The target was a YokE-like PH domain-containing protein from Desulfitibacter.

Target sequence: MSNLYNKLINFCDYCFEHKELILLQIFKTNDKLYQRVEALDYEYENDYIIFKADNQEEFLIMLDTTTTYIRLKPNISSEHIEFPREKEWGKKIIFEIIDKIHGHDIIFSIGVENEGFLQDYIREYIA

Starting minibinder sequence: MDEERRKLLNELWRLLRATAEELKRAMRRAAENPTEETEEEIKRLTKQAIKAFRAVRKVKRELEQ

The two are predicted to dock like this:
Amino acid sequence: MSNLYNKLINFCDYCFEHKELILLQIFKTNDKLYQRVEALDYEYENDYIIFKADNQEEFLIMLDTTTTYIRLKPNISSEHIEFPREKEWGKKIIFEIIDKIHGHDIIFSIGVENEGFLQDYIREYIA
Amino acid sequence: MDEERRKLLNELWRLLRATAEELKRAMRRAAENPTEETEEEIKRLTKQAIKAFRAVRKVKRELEQ
């Protein structure tokens, strides 16, 4: 799959158009859940995205070619493999942005609370 | 006609990338040695990167008008 950045942006646009709040989960070193917030707004340009959360924090995601990449969750063919970071939220997550920092990854899991909305989006625009 | 703004955009873009690289190094230091000092450095650099990002975005949008 190519152009995952554009798919992420299109998903964010679609969520705001349909008034579905974007869920962000931030995991830090050793896959411990650090924070869970709802994105009230976002800004993007080139390889950078800022999410403005409901707690008024801003999260900058820096996408580059060497240390950060996007993974599409529903496209994982290993449904029989449980992924620890999305165990509770597995049906609500569509993208992961992984910032690999030498042995200490930071992961942003991106999704929505409404599972039905997410499934419809995936079927229509992803698969 | 907008050569001055294109030069400014290039300078702002370089500033953003330089700040982003500094922020990644600060994040690595904090992951290796979590202290109040390393956390504050991340907060400072994040604010700087966001400011640079918004400046880039503003100038780029002005050039597209």

All structures and binding effects here were computed, not measured, and are at best reasonable guesses.

In the p.Met27Trp variant, predicted recognition of the target was intact. On the binder's first helix, methionine had rested on target Ile101, whereas tryptophan reached Ile26, Lys28, Tyr34 and Ile106. Binder Leu23 lost target Met62, perhaps offsetting this broader contact. The starting design remained the current lead.

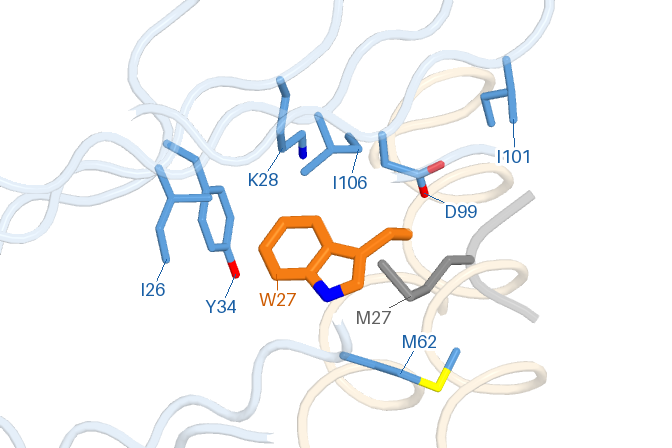
Replacement p.Met27Trp near target Ile26, Tyr34 and Ile106, with the old side chain gray, the new orange and target residues blue. Throughout, dashed lines are the polar contacts of just the one model drawn; the text follows the consensus of the predictions, so the two can differ.

Consider p.Met27Leu, p.Arg28Lys, p.Ala31Asn and p.Glu32Gln, which together were predicted to worsen binding. The original residues, late in the first helix, had faced target Ile101, His102 and His104. No reliable pose emerged to explain the loss, and the variant was dropped.

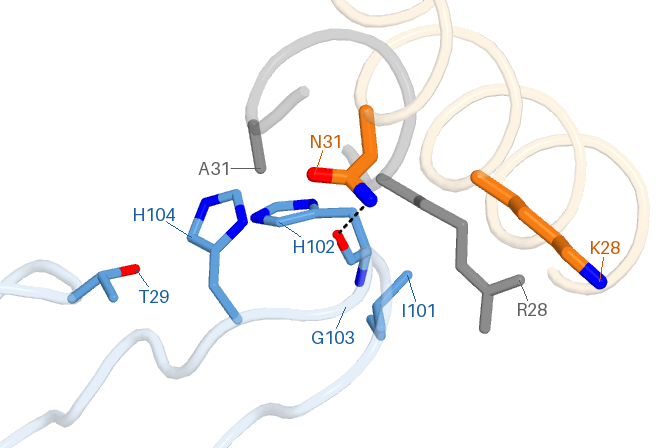
Replacements p.Arg28Lys and p.Ala31Asn near target Ile101, His102 and His104.

Combining p.Arg17Pro, p.Lys24Arg, p.Arg28Gln and p.Ala31Glu yielded a binder expected to grip less firmly than the current lead. Its placement was uncertain, leaving unknown the fate of binder Lys24's salt bridge to target Asp99. Proline may have disrupted the first helix, but was not tested alone. None was kept.

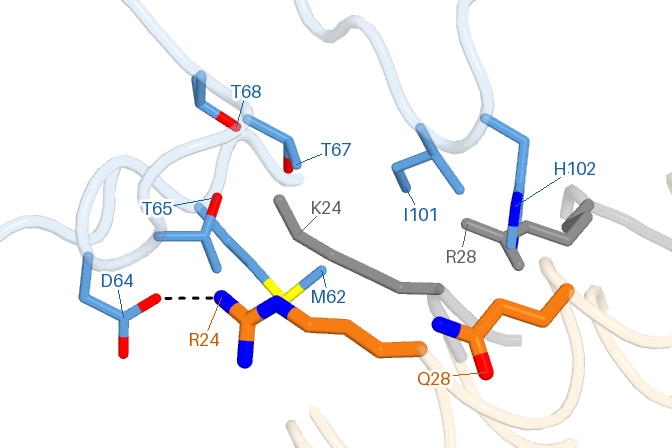
Replacements p.Lys24Arg and p.Arg28Gln near target Thr67, Thr68 and His102.

Variant p.Lys24His brought a predicted affinity gain and became the current lead. Lysine had hydrogen-bonded to target Thr67 and Thr68 and paired with Asp99. Histidine gave up the salt bridge and the Thr68 bond, but lay against Met62, Thr67 and Ile107, still bonding to Thr67. Binder Met27 also gained target Phe108, suggesting that the compact ring let the helix settle better.

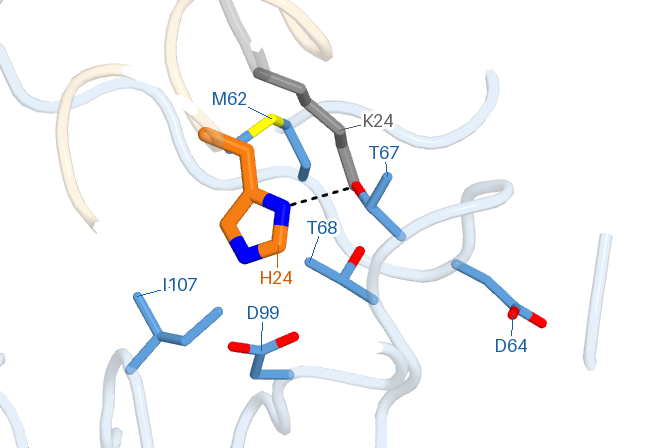
Replacement p.Lys24His near target Met62, Thr67, Asp99 and Ile107.

Scoring p.Ala20Lys suggested far poorer binding. Alanine, midway along the first helix, had nestled against target Tyr48 and Met62. The variant could not be placed with confidence and was discarded; a long, charged side chain probably did not fit there.

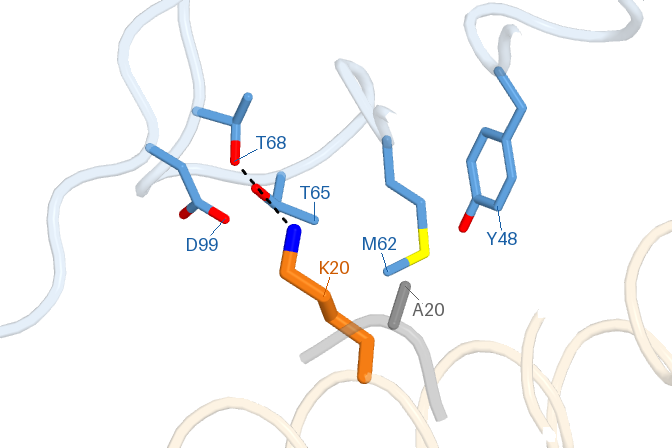
Replacement p.Ala20Lys near target Tyr48 and Met62.

In the variant with p.Met27Trp, p.Ala30Leu, p.Pro34Gln and p.Arg57Lys, predicted recognition was far better, and it became the current lead. Where methionine had met target Phe108, tryptophan also covered Ile26, Tyr34 and Ile106. Binder Leu30 and loop residue Gln34 newly contacted target Tyr34, and the glutamine hydrogen-bonded to target Lys28. Binder Lys57 preserved arginine's salt bridge to target Glu43. Fuller burial of this hydrophobic patch plausibly helped, though tryptophan alone had been neutral in the starting design and no single replacement could be credited.

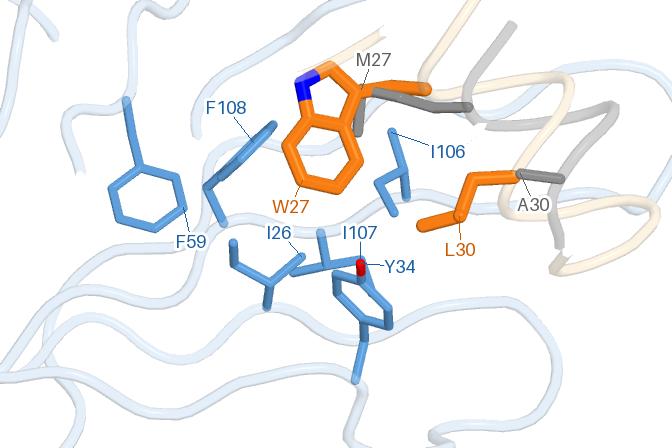
Replacements p.Met27Trp and p.Ala30Leu near target Ile26, Tyr34, Ile106 and Phe108.

Consider p.Ala20Phe, which was predicted to worsen binding greatly. The ring kept alanine's contacts with target Tyr48 and Met62 and added Leu60, but binder Leu23 lost that same leucine. As with lysine, excess bulk was the likely problem, and alanine stayed.

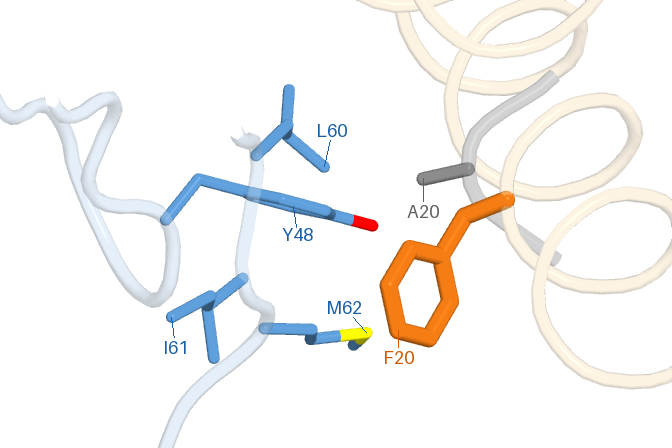
Replacement p.Ala20Phe near target Tyr48, Leu60 and Met62.

Pairing p.Ile50Gly with p.Arg54Gln yielded a binder modelled to hold less firmly, so neither was kept. On the second helix, isoleucine had pressed against the target's own Ile50, Glu58 and Leu60, which glycine only grazed. Glutamine avoided arginine's proximity to positive target Lys52, but traded salt bridges with Glu43 and Glu58 for a hydrogen bond to Glu43. Either replacement could have been responsible.

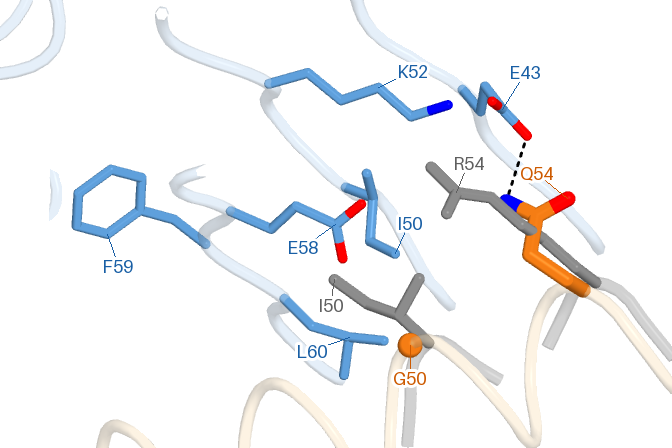
Replacements p.Ile50Gly and p.Arg54Gln near target Glu43, Ile50, Glu58 and Leu60.

Variant p.Leu30Val gave predicted affinity about equal to the current lead's. Both side chains leaned on target Tyr34, so a smaller branched hydrophobe apparently sufficed. Leucine was retained.

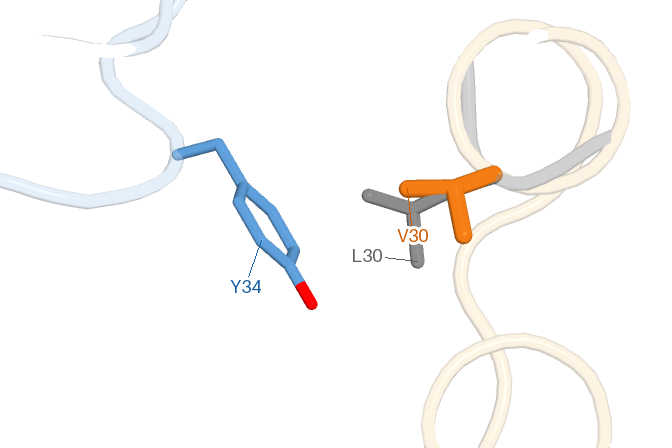
Replacement p.Leu30Val beside target Tyr34.

Scoring p.Arg17Asp with p.Trp27Gln suggested much poorer binding, and both were dropped. Aspartate hydrogen-bonded to target Tyr48, which arginine had only brushed. Glutamine, however, scarcely reached target Phe108 and left Ile26, Tyr34 and Ile106. Uncovering that patch probably outweighed the new polar contact.

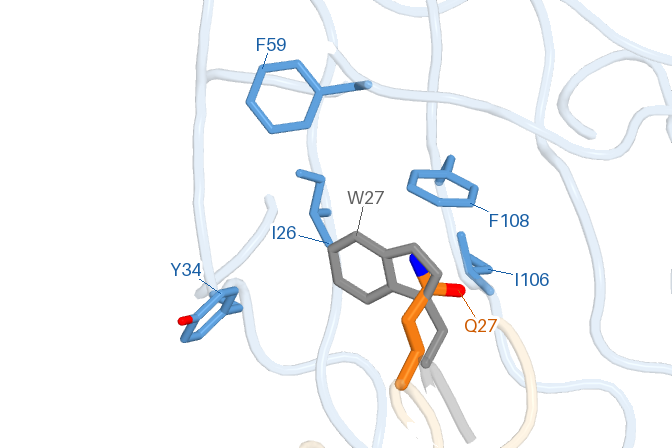
Replacement p.Trp27Gln near target Ile26, Tyr34, Ile106 and Phe108.

In the p.Phe53Gly variant, predicted recognition was far poorer. From the second helix, phenylalanine had spanned target Glu43, Tyr44, Glu45, Tyr48, Ile50 and Leu60; glycine offered only a backbone hydrogen bond to Tyr48. Binder Trp13 and Ala20 also lost that tyrosine, suggesting that the ring, which was retained, anchored both helices.

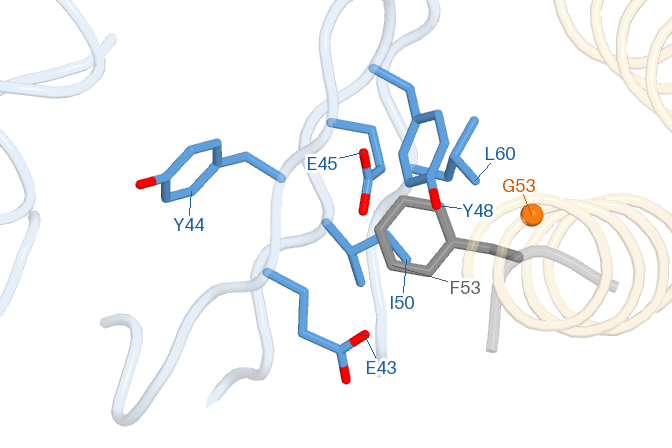
Replacement p.Phe53Gly near target Tyr44, Tyr48, Ile50 and Leu60.

Consider p.Glu21Asn, p.Leu23Arg, p.Ala49Val and p.Phe53Arg, which together were predicted to weaken binding sharply. Binder Glu21 had touched target Met62, and the other original residues had all met target Leu60. Arginines beside that hydrophobic residue were a plausible cause, although no dependable pose supported this. The current lead stood.

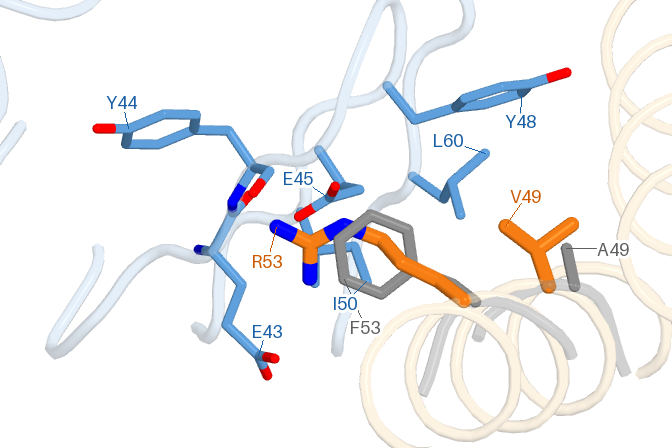
Replacements p.Phe53Arg and p.Ala49Val near target Tyr48 and Leu60, with the variant laid onto the earlier design's pose.

Combining p.Arg17Phe and p.Leu30Ala yielded a binder expected to grip far less firmly, and it was set aside. Phenylalanine lay on target Thr66, whereas arginine had skimmed Tyr48. Alanine hardly reached target Tyr34, and binder Trp27 lost target Ile106. Looser packing there may have mattered, but the replacements were not separated.

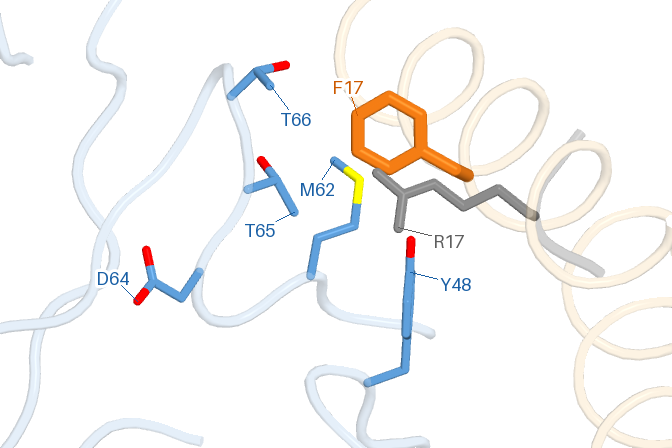
Replacement p.Arg17Phe near target Tyr48 and Thr66.

The variant carrying p.Met1Ser and p.Glu39Lys showed a predicted affinity gain and became the current lead. Neither residue at the binder's N-terminus made lasting target contact. On the second helix, lysine kept glutamate's packing against target Tyr34 without its hydrogen bond, while binder His24 regained target Met62. Positive charge might have suited this acidic target, but the contacts did not clearly explain the gain.

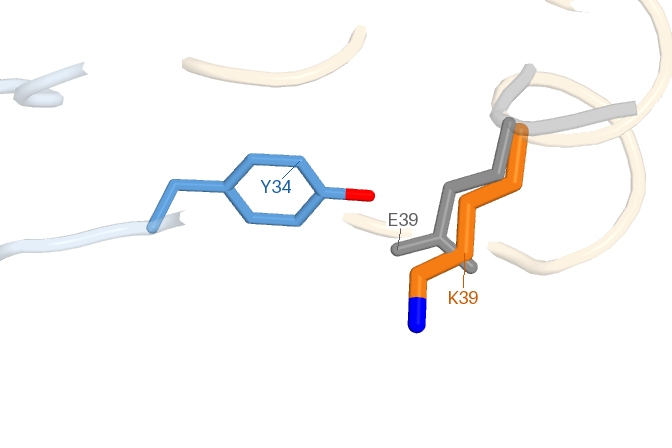
Replacement p.Glu39Lys beside target Tyr34.

Scoring p.Leu16Gly with p.Glu21Lys suggested far poorer binding, so neither was adopted. Leucine had rested on target Tyr48, and glutamate had touched Met62 and hydrogen-bonded to Thr67. Neither new residue held any steady contact. Binder Trp13 and Ala20 also left target Tyr48, as though the first helix had loosened.

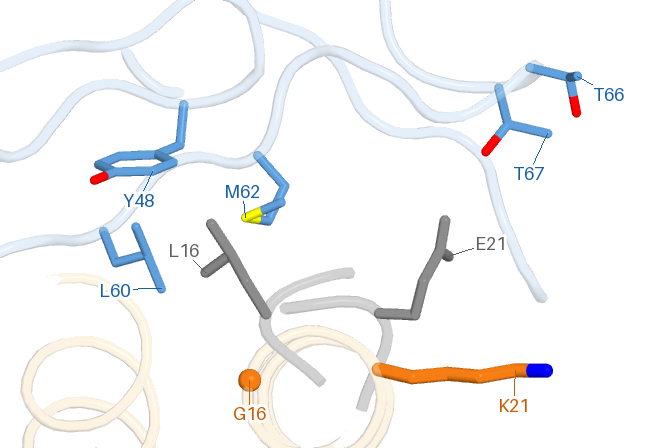
Replacements p.Glu21Lys and p.Leu16Gly near target Tyr48, Met62 and Thr67.

In the variant with p.Ala20Glu, p.Lys39Gln, p.Val56Phe and p.Lys60Leu, predicted recognition was much poorer, and it was discarded. Glutamate added a hydrogen bond to target Tyr48 but put charge in alanine's snug site. Glutamine still met target Tyr34, and phenylalanine, replacing a valine without steady contact, merely brushed Asn46. Leucine forfeited lysine's salt bridge to target Glu45 and hydrogen bond to Asn46. Crowding and lost polar contacts may both have contributed.

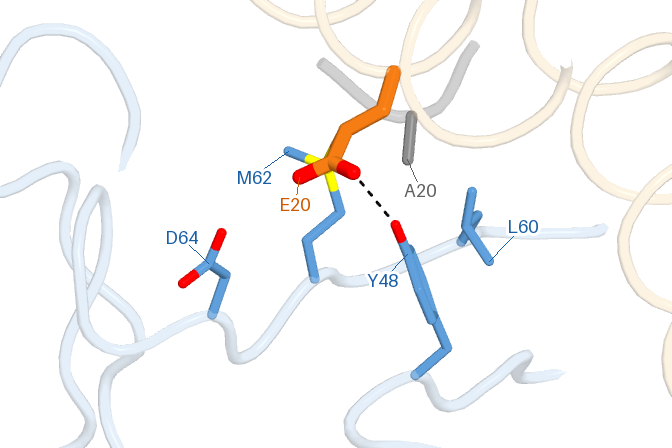
Replacement p.Ala20Glu near target Tyr48, Leu60 and Met62.

The best design carried p.Met1Ser, p.Lys24His, p.Met27Trp, p.Ala30Leu, p.Pro34Gln, p.Glu39Lys and p.Arg57Lys. It was predicted to bind far better than the starting design, with a confidently modelled interface.

Final sequence: SDEERRKLLNELWRLLRATAEELHRAWRRLAENQTEETKEEIKRLTKQAIKAFRAVKKVKRELEQ

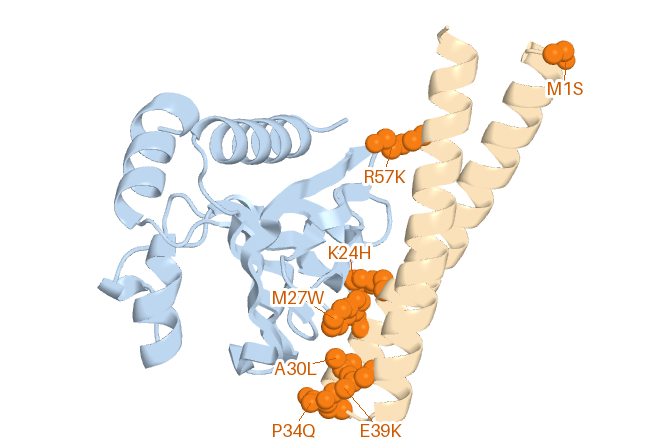
The final complex, with the target pale blue, the binder pale orange and side chains differing from the start as orange spheres.

Overall, the predictions favored covering two hydrophobic areas on the target's strands. Around target Tyr48, Ile50, Leu60 and Met62, they favored an aromatic anchor at binder position 53, hydrophobic support from binder Trp13, Leu16, Leu23 and Ile50, a small alanine at 20 and histidine over lysine at 24. Around target Ile26, Tyr34, Ile106 and Phe108, they favored tryptophan at binder position 27 in company with leucine or valine at 30.

At the margins, the favored design set positive side chains at binder positions 54, 57 and 60 against target Glu43, Glu45 and Glu58, with hydrogen bonds from binder Glu21 to target Thr67 and binder Gln34 to target Lys28. Much of this evidence came from combined replacements. The predictions argued most directly against bulk at binder position 20 and removal of the ring at 53, and more tentatively against polar residues at 23 or 27 and glycine at 16 or 50.